Reading a binder surface on a sesame disease resistance protein, one design at a time

Target, a disease resistance protein from Sesamum (possibly one domain of it): MVQLLSLQSCLLCKLECLKLKAQNLLAEHIAFPSSLKELELYGCQIPWEHMTIIGSLPNLKELCLFGYAFEGPEWNPVEGEFLRLEKLMIDKSNLVWWRAENIHFPNLKLLWLSYMYNLEEIPLSIGDIATLQKIELHGCKESAQDSAKQIAEEQYNNGNESLHVYVDYNKVIVS
Starting minibinder, 63 residues: MKKIKVDIIYILLAFIAEFAKDPKKAEIDIDIDGVKVEVVVYNDDDDERVYKFTLDPDGRRRR

The predicted pose of the binder on its target:
């Protein structure tokens, strides 16, 4: 165990970008190289409660989740994770409740959510992330669209004109 | 539905590091049955190397 873990860490210290396409990963012991800056997962169907494995990666700047890479109705992010994450992209998910707050993604610049057919809302506090420049919401249901528009309105009214929100590829205009 | 053991991912990552000279970028594609694996590795010169494996499903199952 110790020798194998030490060898793996040394052998993978250069890997910065990983794309993994698989079905039905058994996630309870999954681990990724700590050197990763970019991670893309397709179709893995990992339960959301295991996201902390990815959120603990110290150098991760970009996370892309495609084709139901994570599964389950609720994701509860943990404070102190995703410390360097700048881009979060999720395309196709059965997530219903994203229980996120601004403190969970302290350096996020870009949020892309598409074809999340059951997503009820983007939490309003996401708009309070100081570094956030863009929210893209495409192919989602009306309640999620309304929450994105509300974020745009509230941030504009609070003097934040640096955040740009797009719904179905149309810029949300606050009037 | 077969679940792909994390040990397989671990072994593939170790293989990438040893045989691909610790590349910066890798892509792993495991087919729906968990039997065929394709690994694409990119080094500093953007040279692409493709490795294909056939896994023994009975030897890889949890017992």
């Amino acid at each position: 165990m110790v020798q194998l873990l030490s060898l793996q860490s040394c052998l993978l210290c250069k890997l910065e970008c990983l794309k993994l396409k698989a079905q039905n990963l058994l996630a309870e012991h999954i681990a990724f190289p700590s050197s990763l800056k970019e991670l893309e997962l397709y179709g893995c169907q990992i339960p959301w409660e295991h996201m902390t494995i990815i959120g603990s990666l110290p150098n991760l700047k970009e996370l892309c989740l495609f084709g139901y890479a994570f599964e389950g109705p609720e994701w509860n992010p943990v404070e102190g994770e995703f410390l360097r994450l700048e881009k979060l992209m999720i395309d196709k998910s059965n997530l219903v409740w994203w229980r996120a707050e601004n403190i969970h993604f302290p350096n996020l610049k870009l949020l892309w959510l598409s074809y999340m057919y059951n997503l009820e809302e983007i939490p309003l506090s996401i708009g309070d992330i100081a570094t956030l420049q863009k929210i893209e919401l495409h192919g989602c249901k009306e309640s999620a669209q309304d929450s994105a528009k509300q974020i745009a309105e509230e941030q504009y009214n609070n003097g934040n004109e640096s955040l740009h929100v797009y719904v179905d590829y149309n810029k949300v205009i606050v009037s | 539905m077969k679940k792909i053991k994390v040990d397989i991912i671990y072994i593939l990552l170790a293989f990438i590091a040893e045989f691909a000279k610790d590349p910066k970028k890798a892509e792993i594609d495991i087919d729906i049955d968990g039997v065929k694996v394709e690994v694409v590795v990119y080094n500093d010169d953007d040279d692409e190397r493709v490795y294909k494996f056939t896994l023994d499903p009975d030897g890889r199952r949890r017992r």

Structures and binding effects alike are computed here; none of them has been measured.

The site runs from Leu12 to Pro33 of the target. Its core is a strand, Cys17 to Ala22, flanked by loops that carry charged Lys14 and Glu16 on one side and greasy Leu25, Leu26, Ile30 and Phe32 on the other. The starting binder lays its own first strand, around residues 25 to 30, alongside the target strand, where the two backbones hydrogen-bond. Its first helix covers the greasy patch, with Ile9 on Leu20 and Leu25, and Leu13 on Leu12 and Pro33. Each design below changes two binder residues of the best design so far, called the reference.

What happens with K3H + K25W? In the binder, Lys3 sits in the loop before the helix and rests on target Leu26, while Lys25 opens the strand against Cys17. The pair is predicted to diminish binding, so the reference stays as it was. The model gives no reliable placement for either new residue, so contacts cannot explain the loss. The bulk of Trp may be hard to fit beside Cys17.

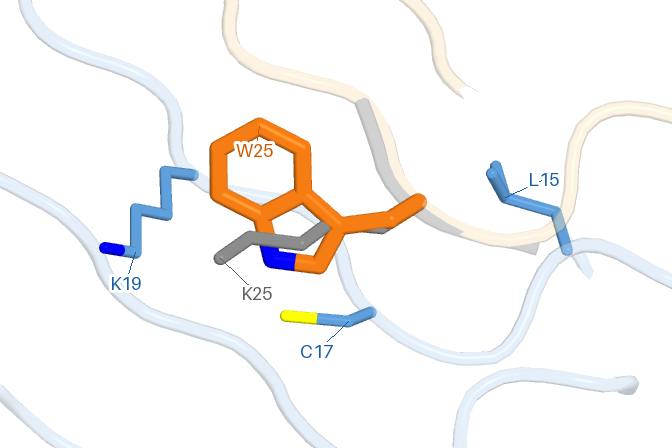
Close-up of K25W, with the old side chain in gray, the new one in orange and target residues Leu15, Cys17 and Lys19 in blue. Dashes in these pictures mark polar contacts in a single prediction; the text counts only contacts that most of the models share.

What do V6G + E27R do? Val6, at the start of the helix, touches His29 and Ile30; Glu27, in the strand, forms a salt bridge with Lys19. Together the changes bring a large predicted gain, and both are carried into the new reference. Gly6 now hydrogen-bonds through its backbone to Leu26, and nearby Asp7 hydrogen-bonds to His29. Arg27 still lies on Lys19 but gives up the salt bridge, and Asp44 loses its own with Lys14. Losing the side chain at 6 may let the backbones meet, though the two changes are not separated.

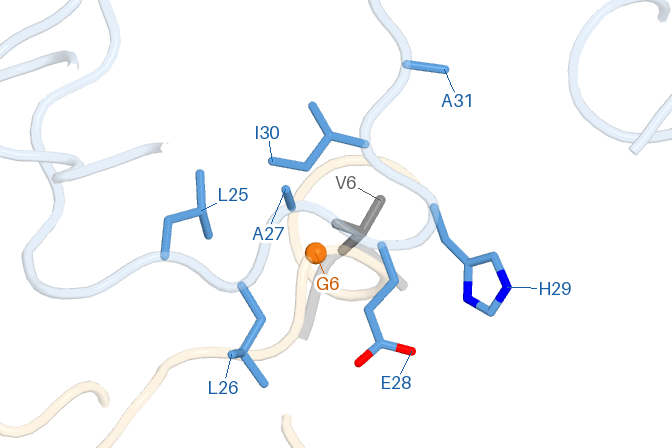
Close-up of V6G with target residues Leu25 to Ala31.

How does the reference take D22M + A26S? Asp22, in the loop between helix and strand, touches Leu12 and Lys14 and hydrogen-bonds to the backbone of Cys13 and Lys14. Ala26, in the strand, pairs backbone to backbone with Cys17 and Lys19. The result is expected to be a much weaker binder, and the reference is kept. No dependable pose emerges for either residue. Met can replace neither the negative charge nor the hydrogen bonds of Asp, a likely part of the loss.

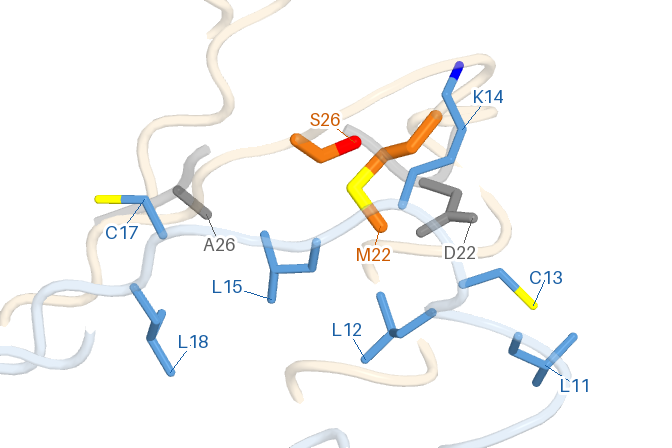
Close-up of A26S and D22M laid onto the earlier design's pose, with target residues Leu11 to Leu15, Cys17 and Leu18.

Would I4F + A26E suit the site? Ile4, in the loop before the helix, shares backbone hydrogen bonds with Asn24 and Leu26 and rests its side chain on Leu25. Ala26 pairs with Cys17 and Lys19 as before. This design is predicted to be strongly deleterious and is set aside. Neither new side chain can be placed with confidence. Both are much larger than the ones they replace, so crowding is a reasonable guess.

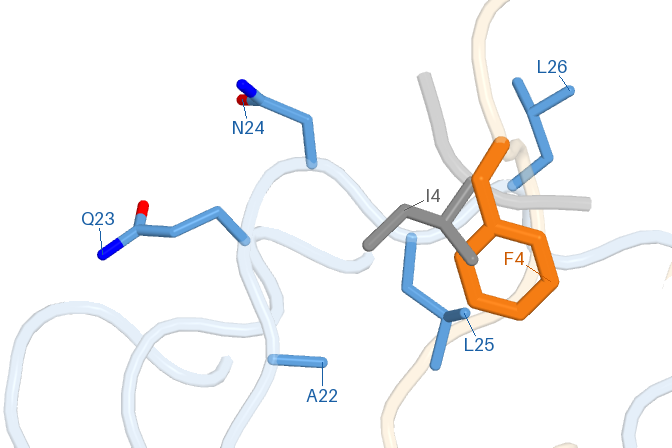
Close-up of I4F laid onto the earlier design's pose, with target residues Ala22 to Leu26.

What about K2L + A26F? Lys2, near the chain start, only grazes Gln23 and Asn24, while Ala26 holds its place in the paired strands. A large predicted loss follows, and the reference does not change. Again the model settles on no trustworthy position. Lys2 had little contact to lose, so the bulky Phe at 26 is the likelier cause, but this design cannot prove it.

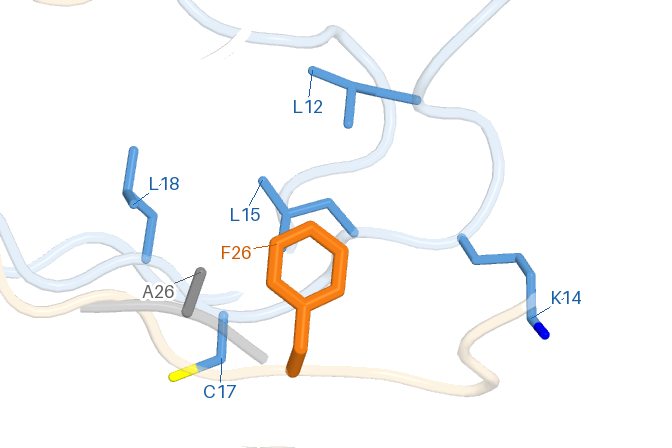
Close-up of A26F laid onto the earlier design's pose, with target residues Leu12, Lys14, Leu15, Cys17 and Leu18.

And I16K + D22S? Ile16, on the helix, brushes Leu12; Asp22 touches Leu12 and Lys14 and hydrogen-bonds to the backbone of Cys13 and Lys14. The pair is predicted to diminish binding greatly and is dropped. Lys16 lies against Leu11, and Ser22 keeps only its contact and hydrogen bond with Lys14. The binder also shifts: Gly6 loses its bond with Leu26, and Ile9 leaves Leu20 while Ile8 moves onto it. Ser lacks the negative charge that suits Lys14, which may contribute.

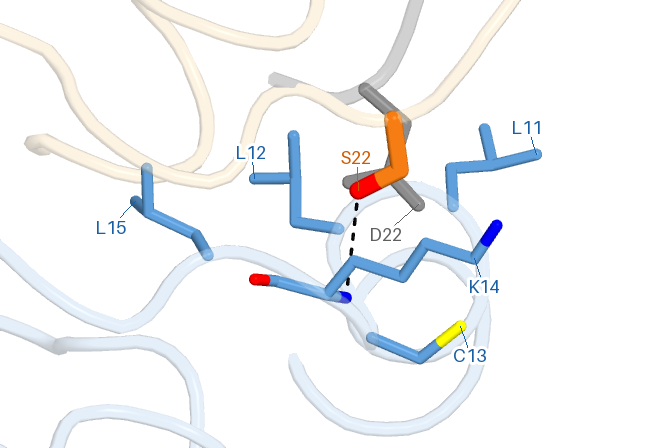
Close-up of D22S with target residues Leu11 to Leu15.

Can Y10L + K24W improve the fit? Tyr10, on the helix, lies on Leu4 and Gln8. Lys24, just before the strand, touches Lys14 and pairs through its backbone with Glu16 and Cys17. The design is expected to be a weaker binder, so the reference stands. Leu10 turns to Ala31, Phe32 and Pro33, and Trp24 covers Leu12, Lys14 and Leu15, but its backbone now pairs with Lys14 and Glu16. Asp7 loses its hydrogen bond to His29, and Ile9 its contact with Leu25. The added greasy contact perhaps fails to repay these losses.

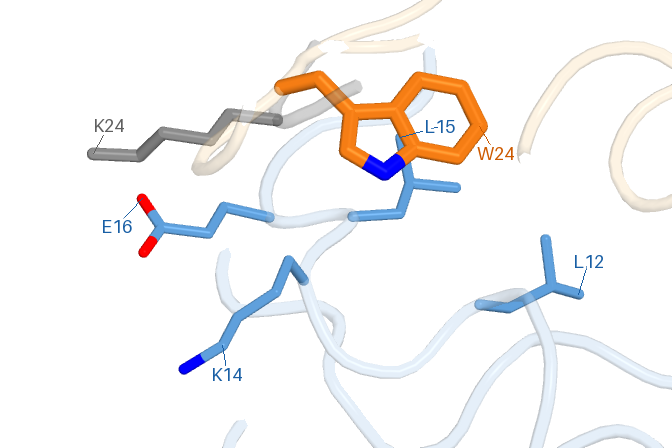
Close-up of K24W with target residues Leu12, Lys14, Leu15 and Glu16.

What do I4V + Y10N change? Ile4 rests on Leu25 and pairs with Asn24 and Leu26, and Tyr10 lies on Leu4 and Gln8. Here there is a predicted gain, and both changes join the reference. Val4 keeps every contact of Ile4. Asn10 hydrogen-bonds to the backbone of His29 and Ala31 and touches Ile30, which Ile9 now reaches too; Asp7 lets go of His29. A small polar side chain at 10 probably suits exposed backbone better than a large ring, though the pair was tested only together.

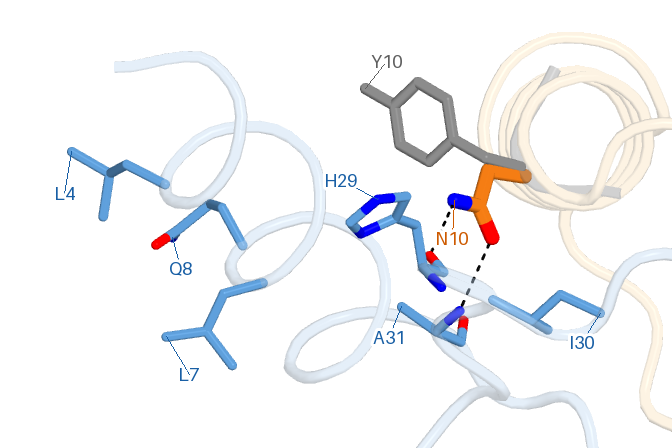
Close-up of Y10N with target residues Leu4, Leu7, Gln8, His29, Ile30 and Ala31.

Is there room for L13W + K24H? Leu13, on the helix, now packs against Phe32 and Pro33; Lys24 pairs with Glu16 and Cys17 and lays its side chain against Glu16. The pair is predicted to be deleterious, and the reference is retained. Trp13 actually gains contacts, with Gln8, Leu12 and Leu18 plus a hydrogen bond to the backbone of Ala31. His24 keeps the backbone pairing but leaves the side chain of Glu16. Contacts alone do not explain the loss; a weaker charge attraction to Glu16 is one possibility.

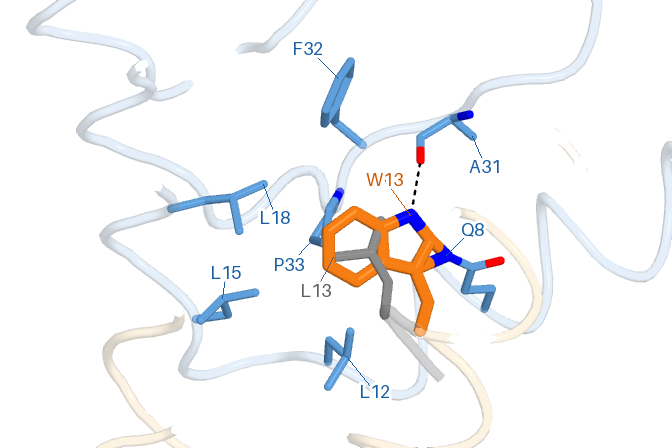
Close-up of L13W with target residues Gln8, Leu12, Leu15, Leu18, Ala31, Phe32 and Pro33.

How do A17S + K24V fare? Ala17, late in the helix, just grazes Cys13, while Lys24 holds Glu16 and Cys17. Binding is predicted to fall sharply, and neither change is kept. Ser17 finds no lasting contact, and Val24 retains only the backbone bond with Glu16. The binder shifts, with Lys2 replacing Lys3 on Asn24 and Leu26, and Val4 losing its bond with Asn24. Val offers Glu16 no positive charge, which may matter.

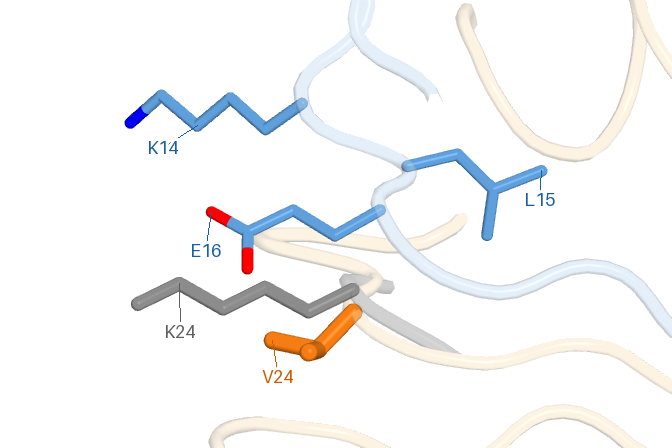
Close-up of K24V with target residues Lys14, Leu15 and Glu16.

What if the changes are K24V + A26V? Both residues lie along the paired strands, Lys24 bonded to Glu16 and Cys17, Ala26 to Cys17 and Lys19. A large predicted loss results, and the reference remains. Val24 merely skims Lys14 and loses both backbone bonds; Val26 touches Leu15 but keeps only the bond with Cys17. The binder shifts here too, and Val4 again loses Asn24. The extra bulk at 26 may disturb the pairing.

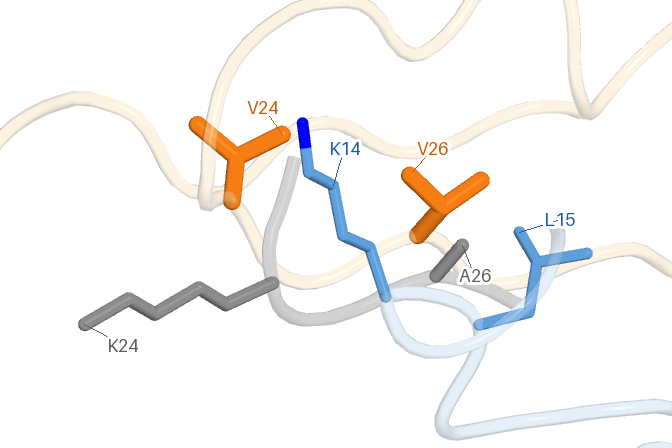
Close-up of A26V and K24V, with the old binder laid onto the new pose and target residues Lys14 and Leu15.

Do A26E + I30A work together? Ala26 pairs with Cys17 and Lys19; Ile30, further along the strand, pairs with Lys21 and rests on Ala22. This is expected to be a far weaker binder, so it goes no further. The model offers no firm position for either residue. Ala30 has less greasy surface to set against Ala22, and Glu26 is both larger and charged; either could hurt.

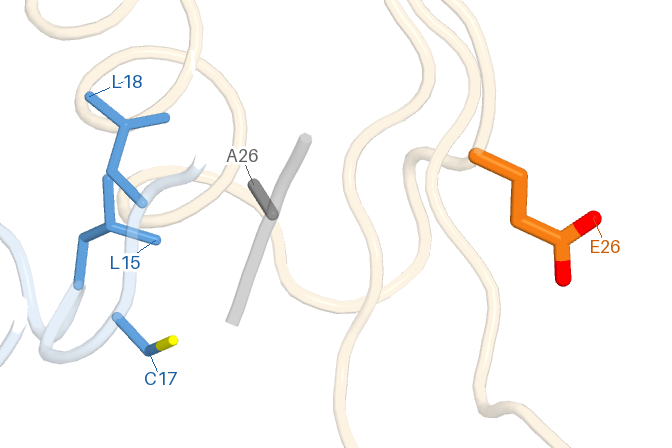
Close-up of A26E laid onto the earlier design's pose, with target residues Leu15, Cys17 and Leu18.

What comes of L13Y + I32Q? Leu13 packs against Phe32 and Pro33, and Ile32, in the loop after the strand, sits on Gln23. The pair is predicted to be strongly deleterious and is not adopted. Tyr13 gains Leu12, Leu18 and a hydrogen bond to the backbone of Ala31, but loses Phe32; Gln32 stays on Gln23. Elsewhere Asp22 loses its hydrogen bond to Lys14, and Pro23 its backbone bond with Leu15. The larger ring may be disturbing its neighbors.

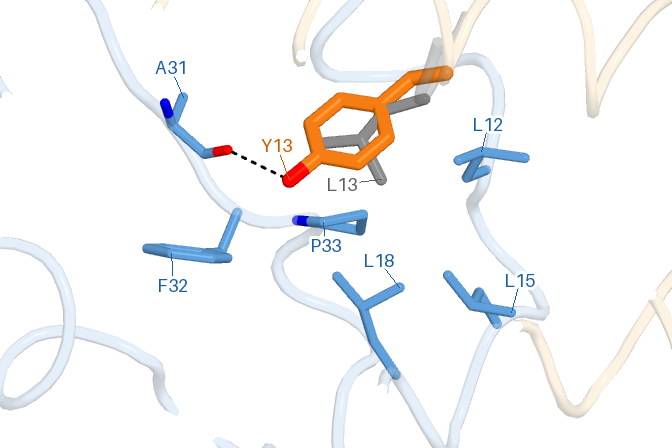
Close-up of L13Y with target residues Leu12, Leu15, Leu18, Ala31, Phe32 and Pro33.

Next, what do V4F + R27Q do? Val4 pairs with Asn24 and Leu26 and touches Leu25, and Arg27 lies on Lys19. A steep predicted loss leaves the reference in place. Phe4 keeps the backbone bonds but not the contact with Leu25, while Gln27 still covers Lys19. Asp22 swaps its hydrogen bond to the backbone of Lys14 for a salt bridge with that residue. Phe may simply be too large beside Leu25, yet such modest contact changes hardly account for so large a drop.

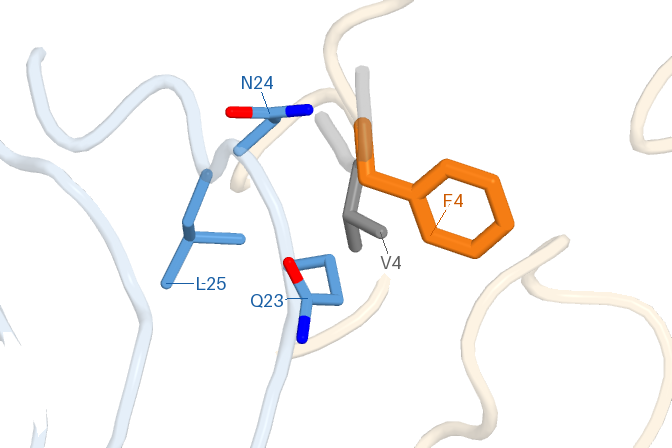
Close-up of V4F with target residues Gln23, Asn24 and Leu25.

Does the strand accept K24M + A26W? Lys24 bonds with Glu16 and Cys17 and lies against Glu16; Ala26 pairs with Cys17 and Lys19. Binding is predicted to drop heavily, and the reference is unchanged. Neither residue can be placed reliably. Trp is far bulkier than Ala, and Met has no charge for Glu16, so both are under suspicion.

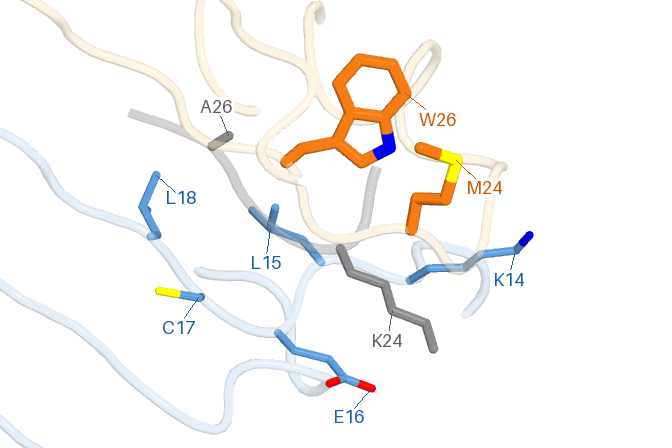
Close-up of A26W and K24M laid onto the earlier design's pose, with target residues Lys14 to Leu18.

What is the effect of K5R + L13V? Lys5, just before the helix, lightly touches Leu25 and Leu26, and Leu13 packs against Phe32 and Pro33. The pair is predicted to be neutral, so the reference is kept. Arg5 touches the same residues, and Val13 holds Pro33 but leaves Phe32. Asn10 gains Ala31, while Ile9 loses Ile30. Both swaps preserve the character of the side chain, which fits the small effect.

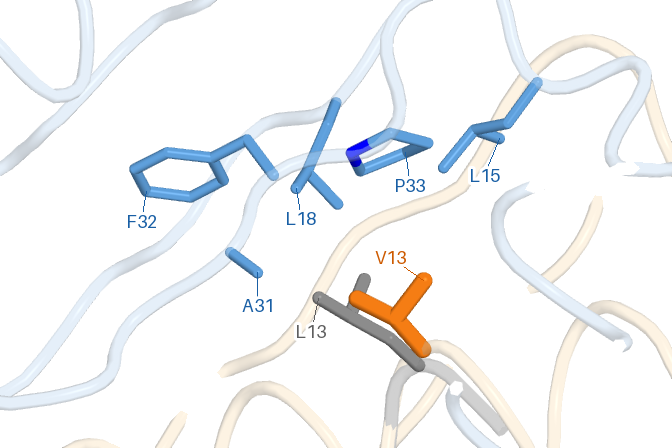
Close-up of L13V with target residues Leu15, Leu18, Ala31, Phe32 and Pro33.

Can the site use V4S + D29Q? Val4 holds Asn24, Leu25 and Leu26, while Asp29, in the strand, scarcely meets Lys21. A predicted loss follows, and both changes are discarded. Gln29 settles on Lys21, but Ser4 has no stable contact. The binder moves, Lys3 leaves Asn24 and Leu26, and Gly6 loses its bond with Leu26. Ser is a poor greasy partner for Leu25, a plausible cause.

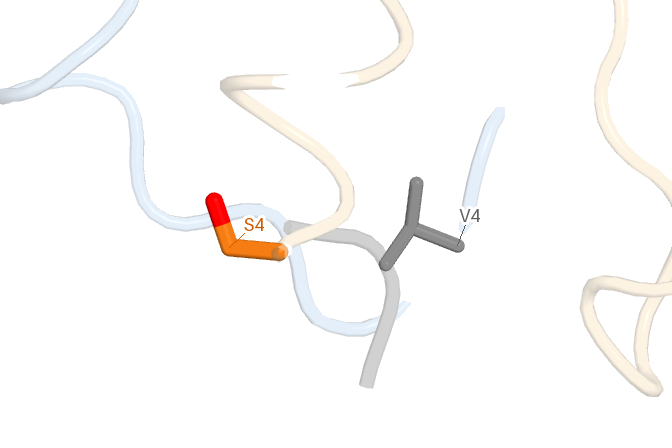
Close-up of V4S with the old binder laid onto the new pose, where no target residue is close enough to be drawn.

What about I9P + A26V? Ile9, on the helix, packs against Leu20, Leu25 and Ile30, and Ala26 pairs with Cys17 and Lys19. The design is expected to be a much weaker binder and is rejected. Pro9 barely meets Leu25. Val26 keeps both backbone bonds and adds Leu15 and Leu18, yet the binder shifts, and Val4, Gly6 and Asn10 each lose a contact. Pro tends to disrupt helices, so it may well be the main problem.

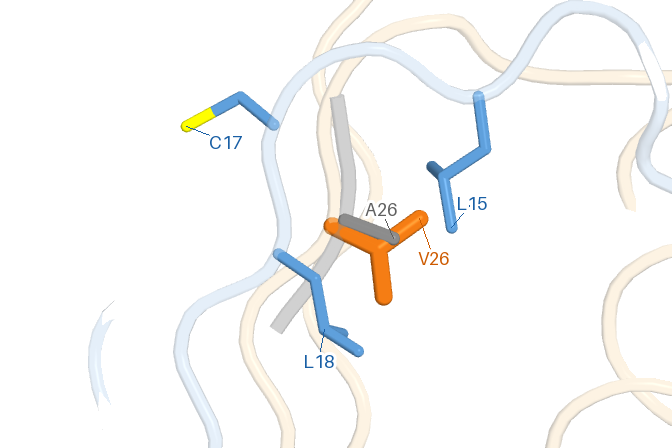
Close-up of A26V with target residues Leu15, Cys17 and Leu18.

The best design is therefore the reference carrying V6G + E27R + I4V + Y10N, with a large predicted gain over the start.

Best design: MKKVKGDIINILLAFIAEFAKDPKKARIDIDIDGVKVEVVVYNDDDDERVYKFTLDPDGRRRR

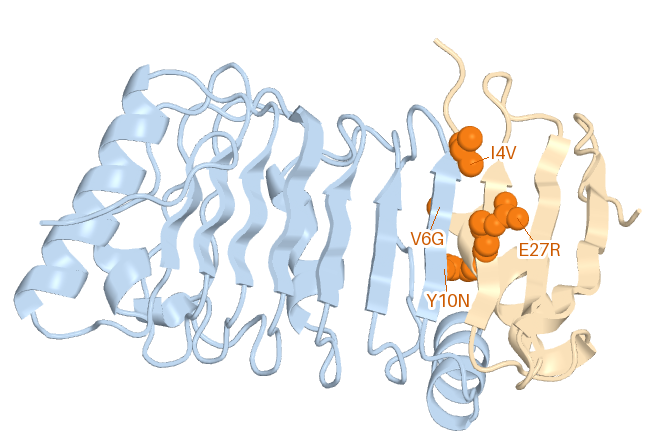
The whole complex, target in pale blue and binder in pale orange, with the side chains that differ from the start as orange spheres.

What does this target want from a binder? The predictions favor a strand that pairs closely with Cys17 to Lys21, and a small Ala at 26: Ser, Glu, Phe, Val and Trp there all came with large predicted losses, though always beside a second change. At 24 they favor Lys, near Glu16; Trp, His, Val and Met all accompanied losses. At 22 they favor Asp, which can meet Lys14 by charge and hydrogen bond, over Met or Ser.

On the greasy side, position 4 suits a mid-sized aliphatic residue such as Val or Ile against Leu25, not Phe or Ser. Position 9 wants a greasy residue that keeps the helix intact, such as Ile, and not Pro. Position 13 accepts Leu or Val, while the larger Trp and Tyr came with losses despite added contacts. At 10, Asn is favored for its hydrogen bonds to the backbone of His29 and Ala31, and at 6, Gly, whose backbone reaches Leu26. The gains at 4, 6, 10 and 27 arrived in pairs, so how much each residue contributes remains open.